# A minibinder for the Catellatospora anti-sigma factor antagonist

The target is the anti-sigma factor antagonist from Catellatospora.

Target sequence: MAVADDRVTHTTVVHGDVCRVELVGDIDMAVTEDLAGWLTTAIDTTGCRLLELDLSQTLFLDSTGITALLRVRQYADGRGVGFKCVDPAPFVRRIFDVTGVTPYLT

Starting binder: SREREELKKLLREWFESGDLENEELQERIIDFAERNGFPEKELLKSALDVLDEMVEEEGIDHEREKEIMREVFKLAQRLQEIEEENRRNQ

This is the structural model for those sequences.
Amino acid sequence: MAVADDRVTHTTVVHGDVCRVELVGDIDMAVTEDLAGWLTTAIDTTGCRLLELDLSQTLFLDSTGITALLRVRQYADGRGVGFKCVDPAPFVRRIFDVTGVTPYLT
Amino acid sequence: SREREELKKLLREWFESGDLENEELQERIIDFAERNGFPEKELLKSALDVLDEMVEEEGIDHEREKEIMREVFKLAQRLQEIEEENRRNQ
Repeated sequence: MAVADDRVTHTTVVHGDVCRVELVGDIDMAVTEDLAGWLTTAIDTTGCRLLELDLSQTLFLDSTGITALLRVRQYADGRGVGFKCVDPAPFVRRIFDVTGVTPYLT
Repeated sequence: SREREELKKLLREWFESGDLENEELQERIIDFAERNGFPEKELLKSALDVLDEMVEEEGIDHEREKEIMREVFKLAQRLQEIEEENRRNQ
């Protein structure tokens, strides 16, 4: 299922116990609250044991995006759901590394 | 561009100053970025380019990179807030 946005779109696909949310577009302050909402809604509605956020089509992420992803991780932990960011593009991977969040989000 | 290279020079001066809390250097960077229309994204990309150069040239370690980027993110956040306020006042 895809939701059109002027900056970011997302598609949710469920395979067994894994819910994979695929993003297209960059994560900045303008989309951060929507992103957190999409991910927490997926946790609440799909019954998954692992939520994967596919970042292969996301070329930029700022500090507000980092904070939002960490909040989603906490939300998932509270419900016994695993959360991982998968396939981050090189720039996003560099951001994760220099901010020290790689072990928490991947 | 010539302006992007000047931004990188300012960032490098700040990173090498030994005092990342130096308000004068921070304000020079913010003022330059604002006057030249550099958004938060370009500030972050330029900072990472400078860090990559410093790692290659000087061998700064990962803990120093994290310390620098923590301060860069604070400055980038200030720039984004200024840009948002300017947009609202239009």

Every structure and every effect on binding described here comes from calculation, not from measurement.

## Helices 3 and 4 at the charged edges

Trial 1 changes the starting binder, the first reference, from E to N at position 40 and K to V at 41, and predicted binding is reduced. In helix 3, E40 sits against the like-charged target D62, while K41 forms a salt bridge with target D26 and rests on target F60. The variant has no reliable placement, so losing that bridge may outweigh any relief from repulsion.

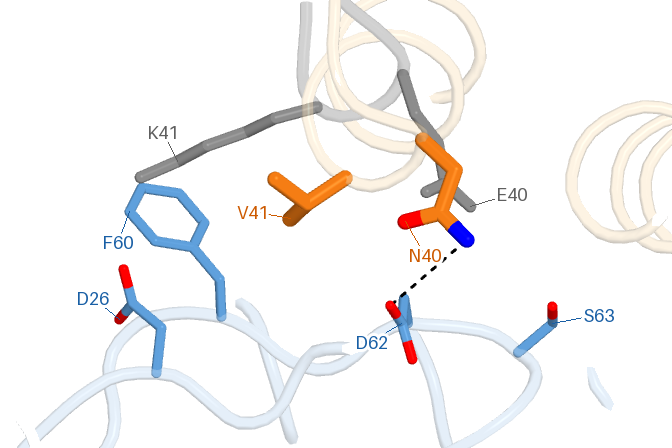
E to N at 40 and K to V at 41 near target D26, F60, D62 and S63, with old side chains gray, new ones orange and target residues blue. The close-ups each come from a single predicted structure, whose polar contacts are dashed; a bond that most other predictions lack is treated as absent in the text.

Trial 2, E to K at position 65 and Q to E at 80, is disfavored by the calculation. In helix 4, E65 pairs with target R94 and Q80 lies against target M29. No clear complex emerges, plausibly because lysine repels the arginine or a charge suits the methionine poorly.

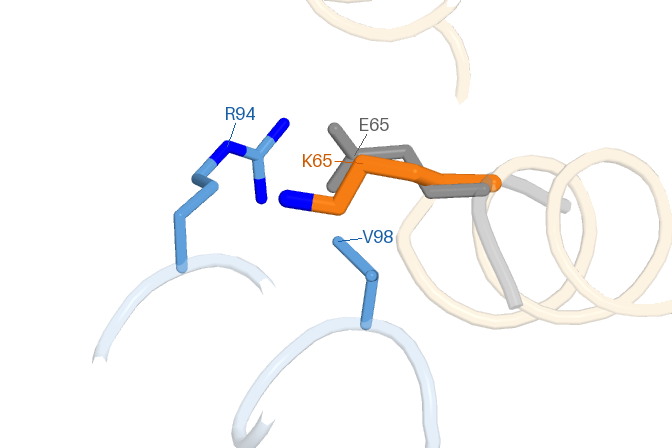
E to K at 65, overlaid on the earlier pose, with target R94 and V98.

Trial 3 makes K to I at position 45 and E to P at 65, and predicted binding falls. The binding mode becomes uncertain. The changes remove the lysine lying on target F91 and the partner of target R94, and proline may also distort helix 4.

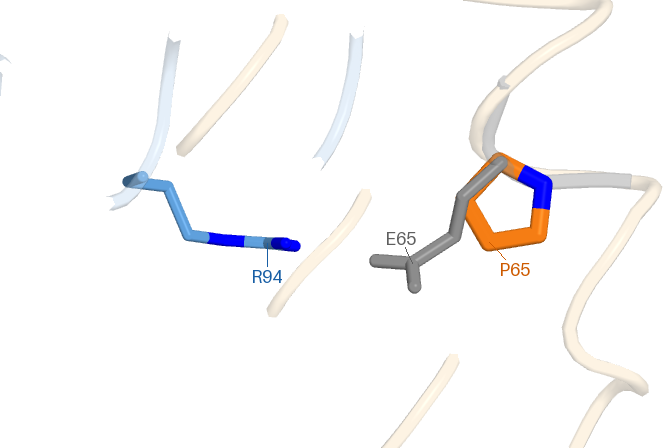
E to P at 65, overlaid on the earlier pose, with target R94.

In trial 4, F to E at position 73 and N to R at 89 reduce predicted binding. N89 has no lasting contact, but F73 nestles among target D62, S63, I95 and T99. The variant finds no settled position, perhaps because an acid replaces a nonpolar ring beside an aspartate.

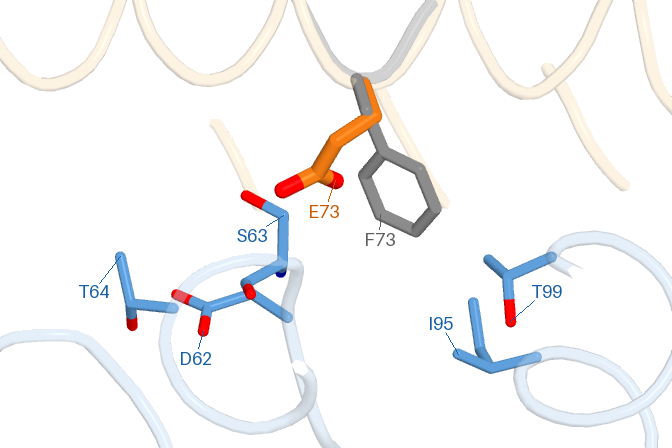
F to E at 73, overlaid on the earlier pose, with target D62, S63, T64, I95 and T99.

Trial 5 makes E to K at position 40 and Q to D at 77, and predicted binding is improved. K40 still lies against target D62 but now forms a salt bridge with it. Q77 grazes target M29, S63 and T64, and D77 grazes only S63. Turning repulsion into attraction is the likelier cause, though it is not isolated. This variant becomes the reference.

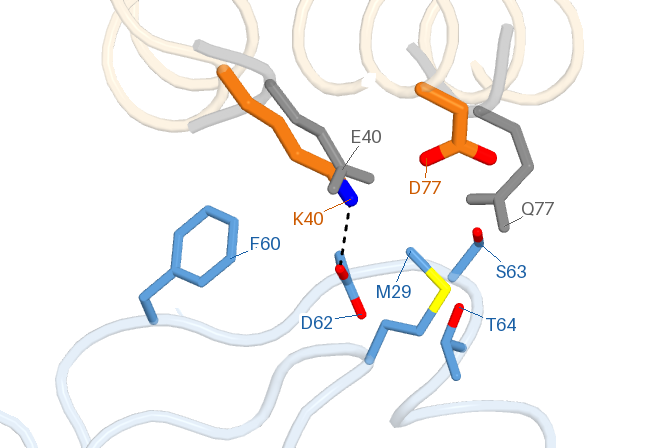
E to K at 40 and Q to D at 77, with target M29, F60, D62, S63 and T64.

## The target's R94 to T99 helix and the patch around D62

Trial 6, H to F at position 62 and E to Q at 65, leaves predicted binding essentially unchanged. In the reference, both binder residues only brush the target. F62 now rests on target D97 and Q65 hydrogen-bonds to target R94, but binder L48 loses target V98, which may cancel the gains. The reference stays.

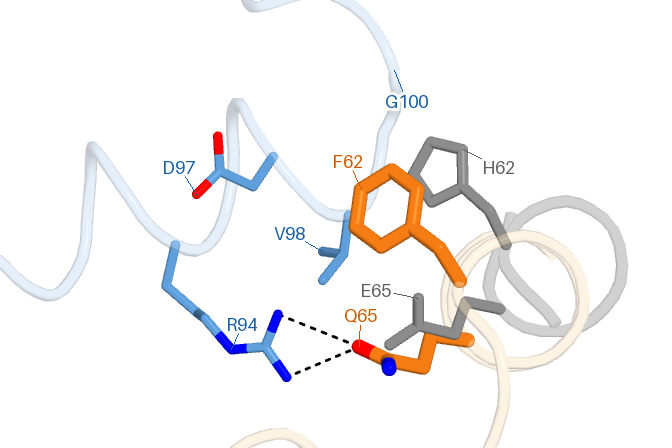
H to F at 62 and E to Q at 65, with target R94, D97, V98 and G100.

Trial 7 makes K to M at position 40 and F to K at 73, and the calculation strongly disfavors it. Methionine cannot keep the salt bridge to target D62, and lysine seems a poor substitute for a ring touching target I66 and I95. No dependable pose remains.

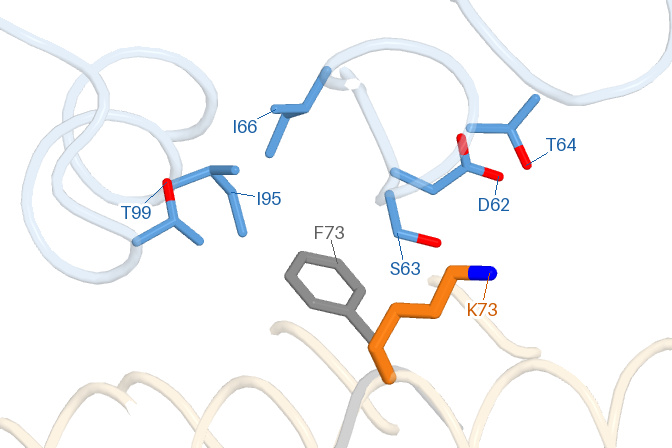
F to K at 73, overlaid on the earlier pose, with target D62, S63, T64, I66, I95 and T99.

With trial 8, E to Q at position 65 and M to W at 69, predicted binding is greatly improved. M69 touches only target V98, whereas W69 covers both I95 and V98. Q65 only skims target R94 and V98. Binder L51 gains V98, while L48 loses I95 and V98, and F73 loses I95. The broad indole probably covers this hydrophobic patch better, although Q65 may contribute. Both changes enter the reference.

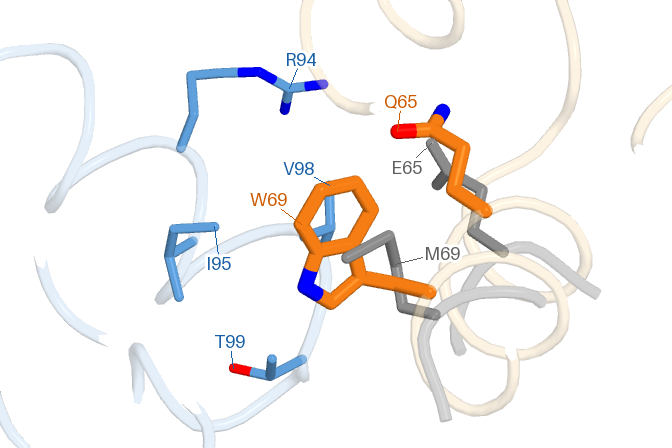
M to W at 69 and E to Q at 65, with target R94, I95, V98 and T99.

Trial 9, L to F at position 43 and Q to E at 65, sharply reduces predicted binding. E65 forms a salt bridge with target R94, yet binder L51 leaves target V98 and binder H62 loses its hydrogen bond to the target D97 backbone. Neither residue at 43 makes steady contact, so any effect there is probably indirect. A new salt bridge does not guarantee a predicted gain.

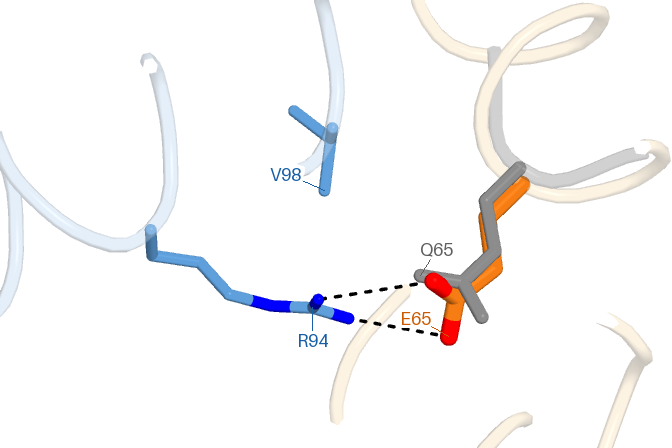
Q to E at 65, with target R94 and V98.

Trial 10 makes L to Q at position 48 and F to L at 73, and predicted binding drops steeply. L48 lies on target F91 and R94, and F73 on target D62, S63, I66 and T99. One replacement is polar and the other smaller, and the lost nonpolar surface may explain why the binder has no clear placement.

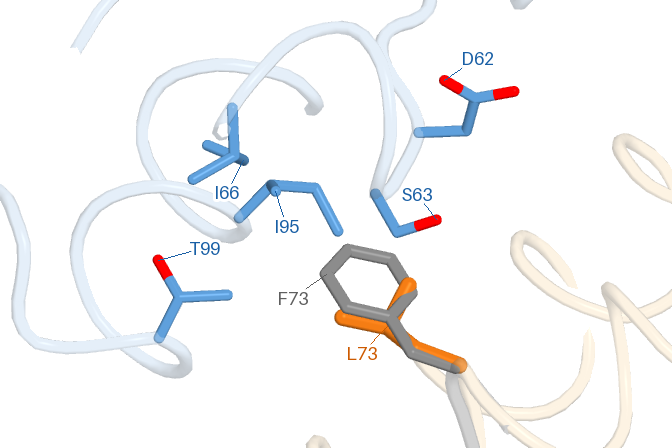
F to L at 73, overlaid on the earlier pose, with target D62, S63, I66, I95 and T99.

Trial 11, L to V at position 44 and D to N at 52, is heavily disfavored. The modelled complex is unreliable. Valine may fall short of target F60 and D62, which L44 reaches, and neutral asparagine cannot keep the salt bridge to target R94.

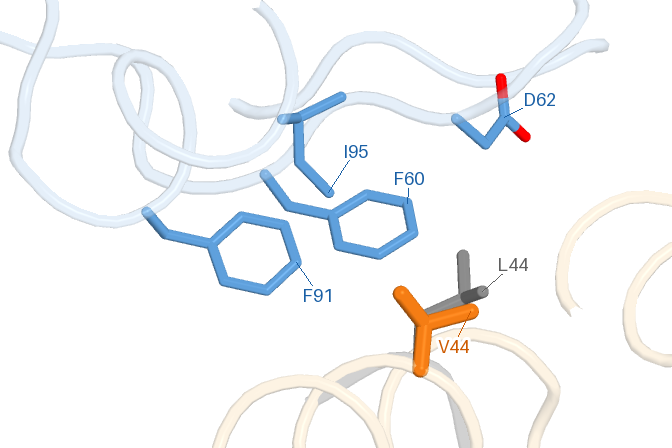
L to V at 44, overlaid on the earlier pose, with target F60, D62, F91 and I95.

Trial 12 makes H to F at position 62 and E to F at 83, and the calculation favors it. Binder position 62 trades its hydrogen bond to the target D97 backbone for packing against D97 and V98, and binder K66 replaces L51 on V98. Position 83 has no steady contact before or after. F62 reaches V98 here, unlike in trial 6, which may explain the difference, though F83 could act indirectly. The reference takes both changes.

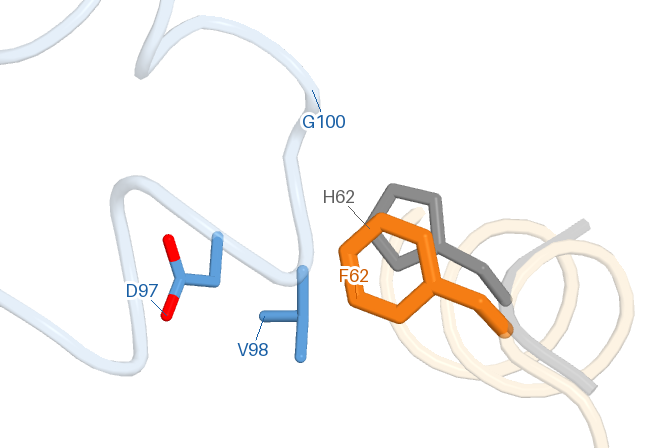
H to F at 62, with target D97, V98 and G100.

## Contacts from the target's D26 loop to V98

In trial 13, D to M at position 52 and F to Y at 73 leave predicted binding much reduced. The variant cannot be placed with confidence. Methionine gives up the charge pairing with target R94, and the tyrosine hydroxyl may crowd the site formed by target D62, S63 and T99.

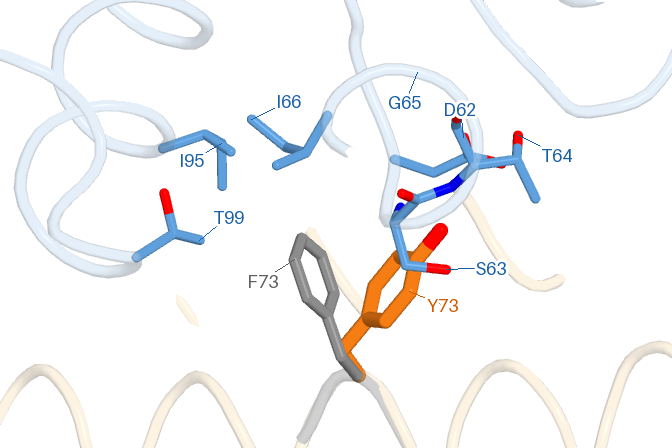
F to Y at 73, overlaid on the earlier pose, with target D62, S63, T64, G65, I66, I95 and T99.

Trial 14, K to I at position 41 and L to Q at 44, is strongly disfavored. Both original residues lie on target F60. Isoleucine cannot bridge to target D26, and glutamine is a more polar cover for the ring, either of which could account for the unresolved pose.

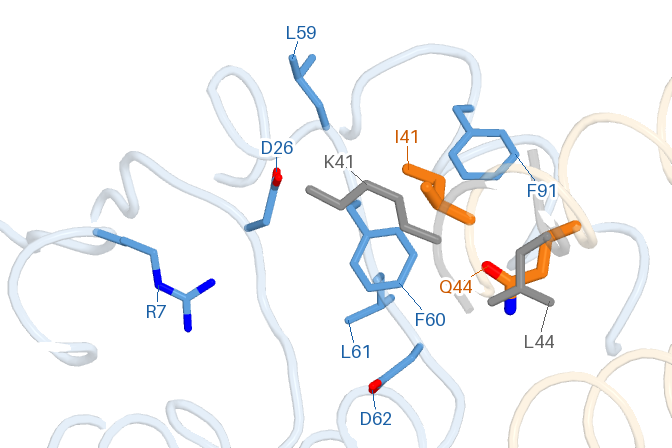
L to Q at 44 and K to I at 41, with target R7, D26, L59, F60, L61, D62 and F91.

Trial 15 makes K to Y at position 41 and F to R at 73, and predicted binding is far weaker. The binder docks differently. Y41 leaves target D26 and F60 to lie on V24 and L59 and hydrogen-bond to Q57. R73 abandons the phenylalanine's site for salt bridges with target D26 and D28. These new contacts apparently do not make up for the old arrangement.

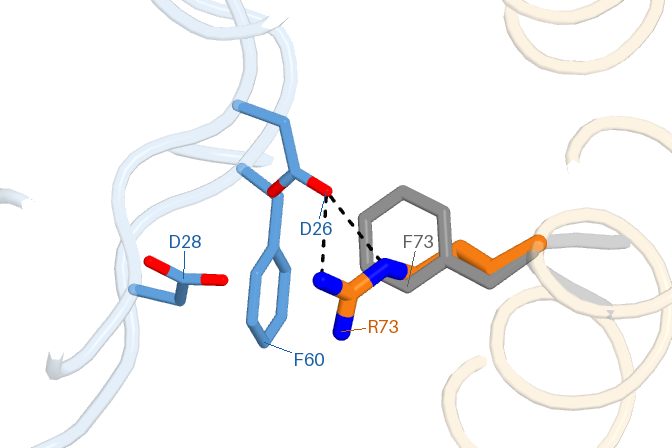
F to R at 73, with the old binder overlaid on the new pose, and target D26, D28 and F60.

Trial 16, A to V at position 47 and F to R at 62, brings a large loss of predicted binding. No convincing pose is found. Arginine removes the ring from target D97 and V98. A47 makes no regular target contact, but a branched valine could disturb the binder's helix 3.

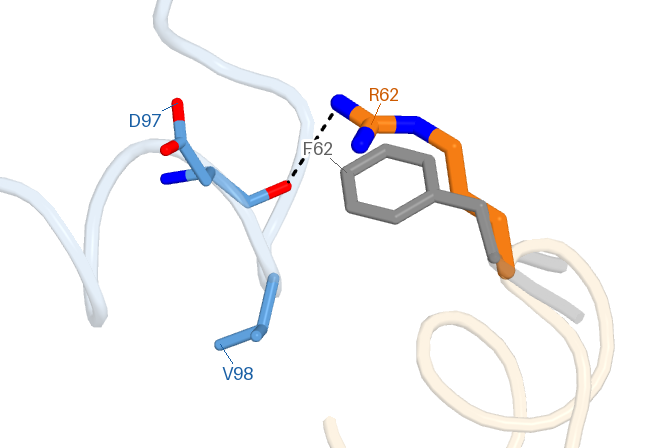
F to R at 62, with target D97 and V98.

Trial 17 makes F to M at position 62 and F to L at 73, and predicted binding is greatly reduced. M62 keeps target D97 but loses V98, and L73 merely grazes target S63. Binder L48 gains target I95, but L44 loses target D62 and D77 loses a hydrogen bond to target S63. Hydrophobicity alone seems insufficient to replace the two rings.

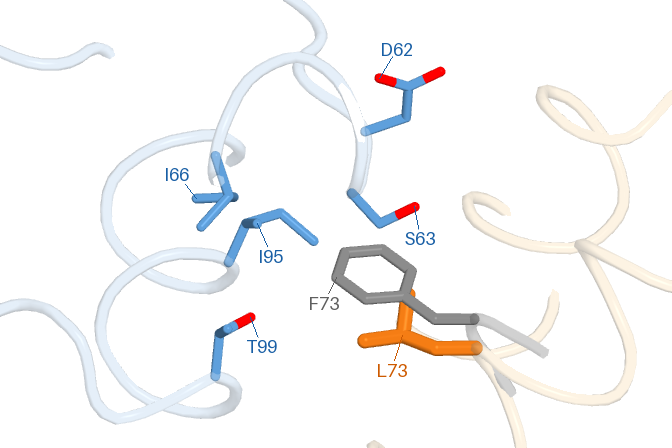
F to L at 73, with target D62, S63, I66, I95 and T99.

The calculation strongly disfavors trial 18, K to W at position 41 and D to Y at 77. Bulky aromatics replace the salt bridge to target D26 and the aspartate that hydrogen-bonds to target S63. The binder's placement is now uncertain, perhaps through crowding as well as lost polar contacts.

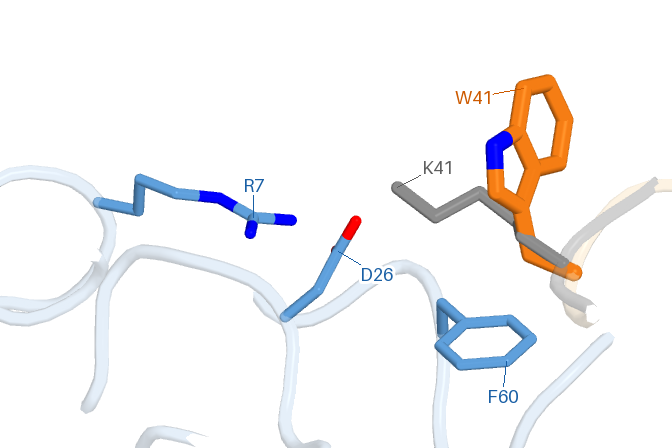
K to W at 41, overlaid on the earlier pose, with target R7, D26 and F60.

Trial 19, K to E at position 40 and W to M at 69, lowers predicted binding sharply. These reversions return an acid to the position facing target D62 and take the indole off target I95 and V98. No trustworthy pose results, consistent with the readings of trials 5 and 8.

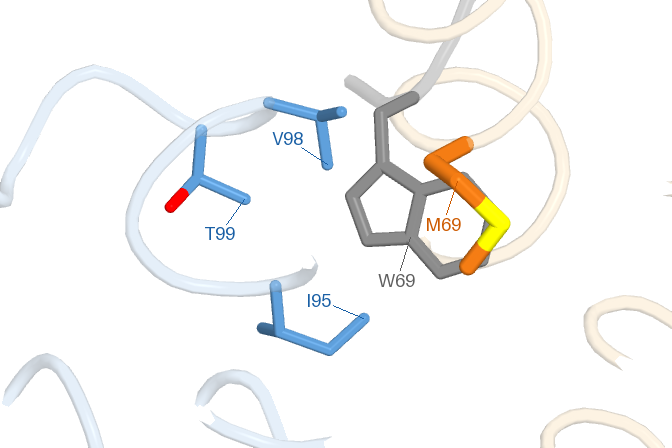
W to M at 69, with target I95, V98 and T99.

## The whole interface

The best design is the trial 12 variant, carrying K40, F62, Q65, W69, D77 and F83. Its modelled interface is confident, and its predicted binding is far better than that of the start.

Final binder: SREREELKKLLREWFESGDLENEELQERIIDFAERNGFPKKELLKSALDVLDEMVEEEGIDFERQKEIWREVFKLADRLQEIFEENRRNQ

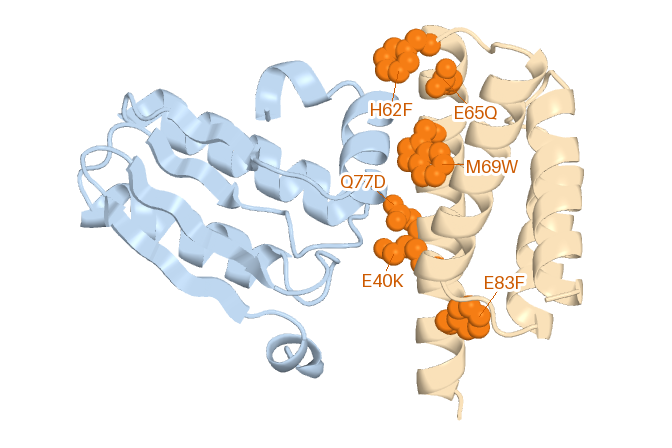
The final complex, with the target pale blue, the binder pale orange and side chains that differ from the start as orange spheres.

Every trial pairs two changes, so preferences at single positions are inferences. On binder helix 3, the predictions favor lysines at 40 and 41 facing target D62 and D26, and an aspartate at 52 facing target R94. Between them, L44 covers target F60, while K45 and L48 lie on target F91.

On helix 4, they favor aromatic rings: F73 against target D62, S63 and T99, W69 over target I95 and V98, and F62 on target D97 and V98, with binder K66 also on V98. Neutral Q65 and short D77 add hydrogen bonds to target R94 and S63.

The predictions argue against an acid at 40, uncharged residues at 41 or 52, smaller or polar replacements for the leucines at 44 and 48, and lysine or proline at 65. They also argue for keeping the three rings, especially F73, since every variant that replaces it is disfavored, even with leucine or tyrosine.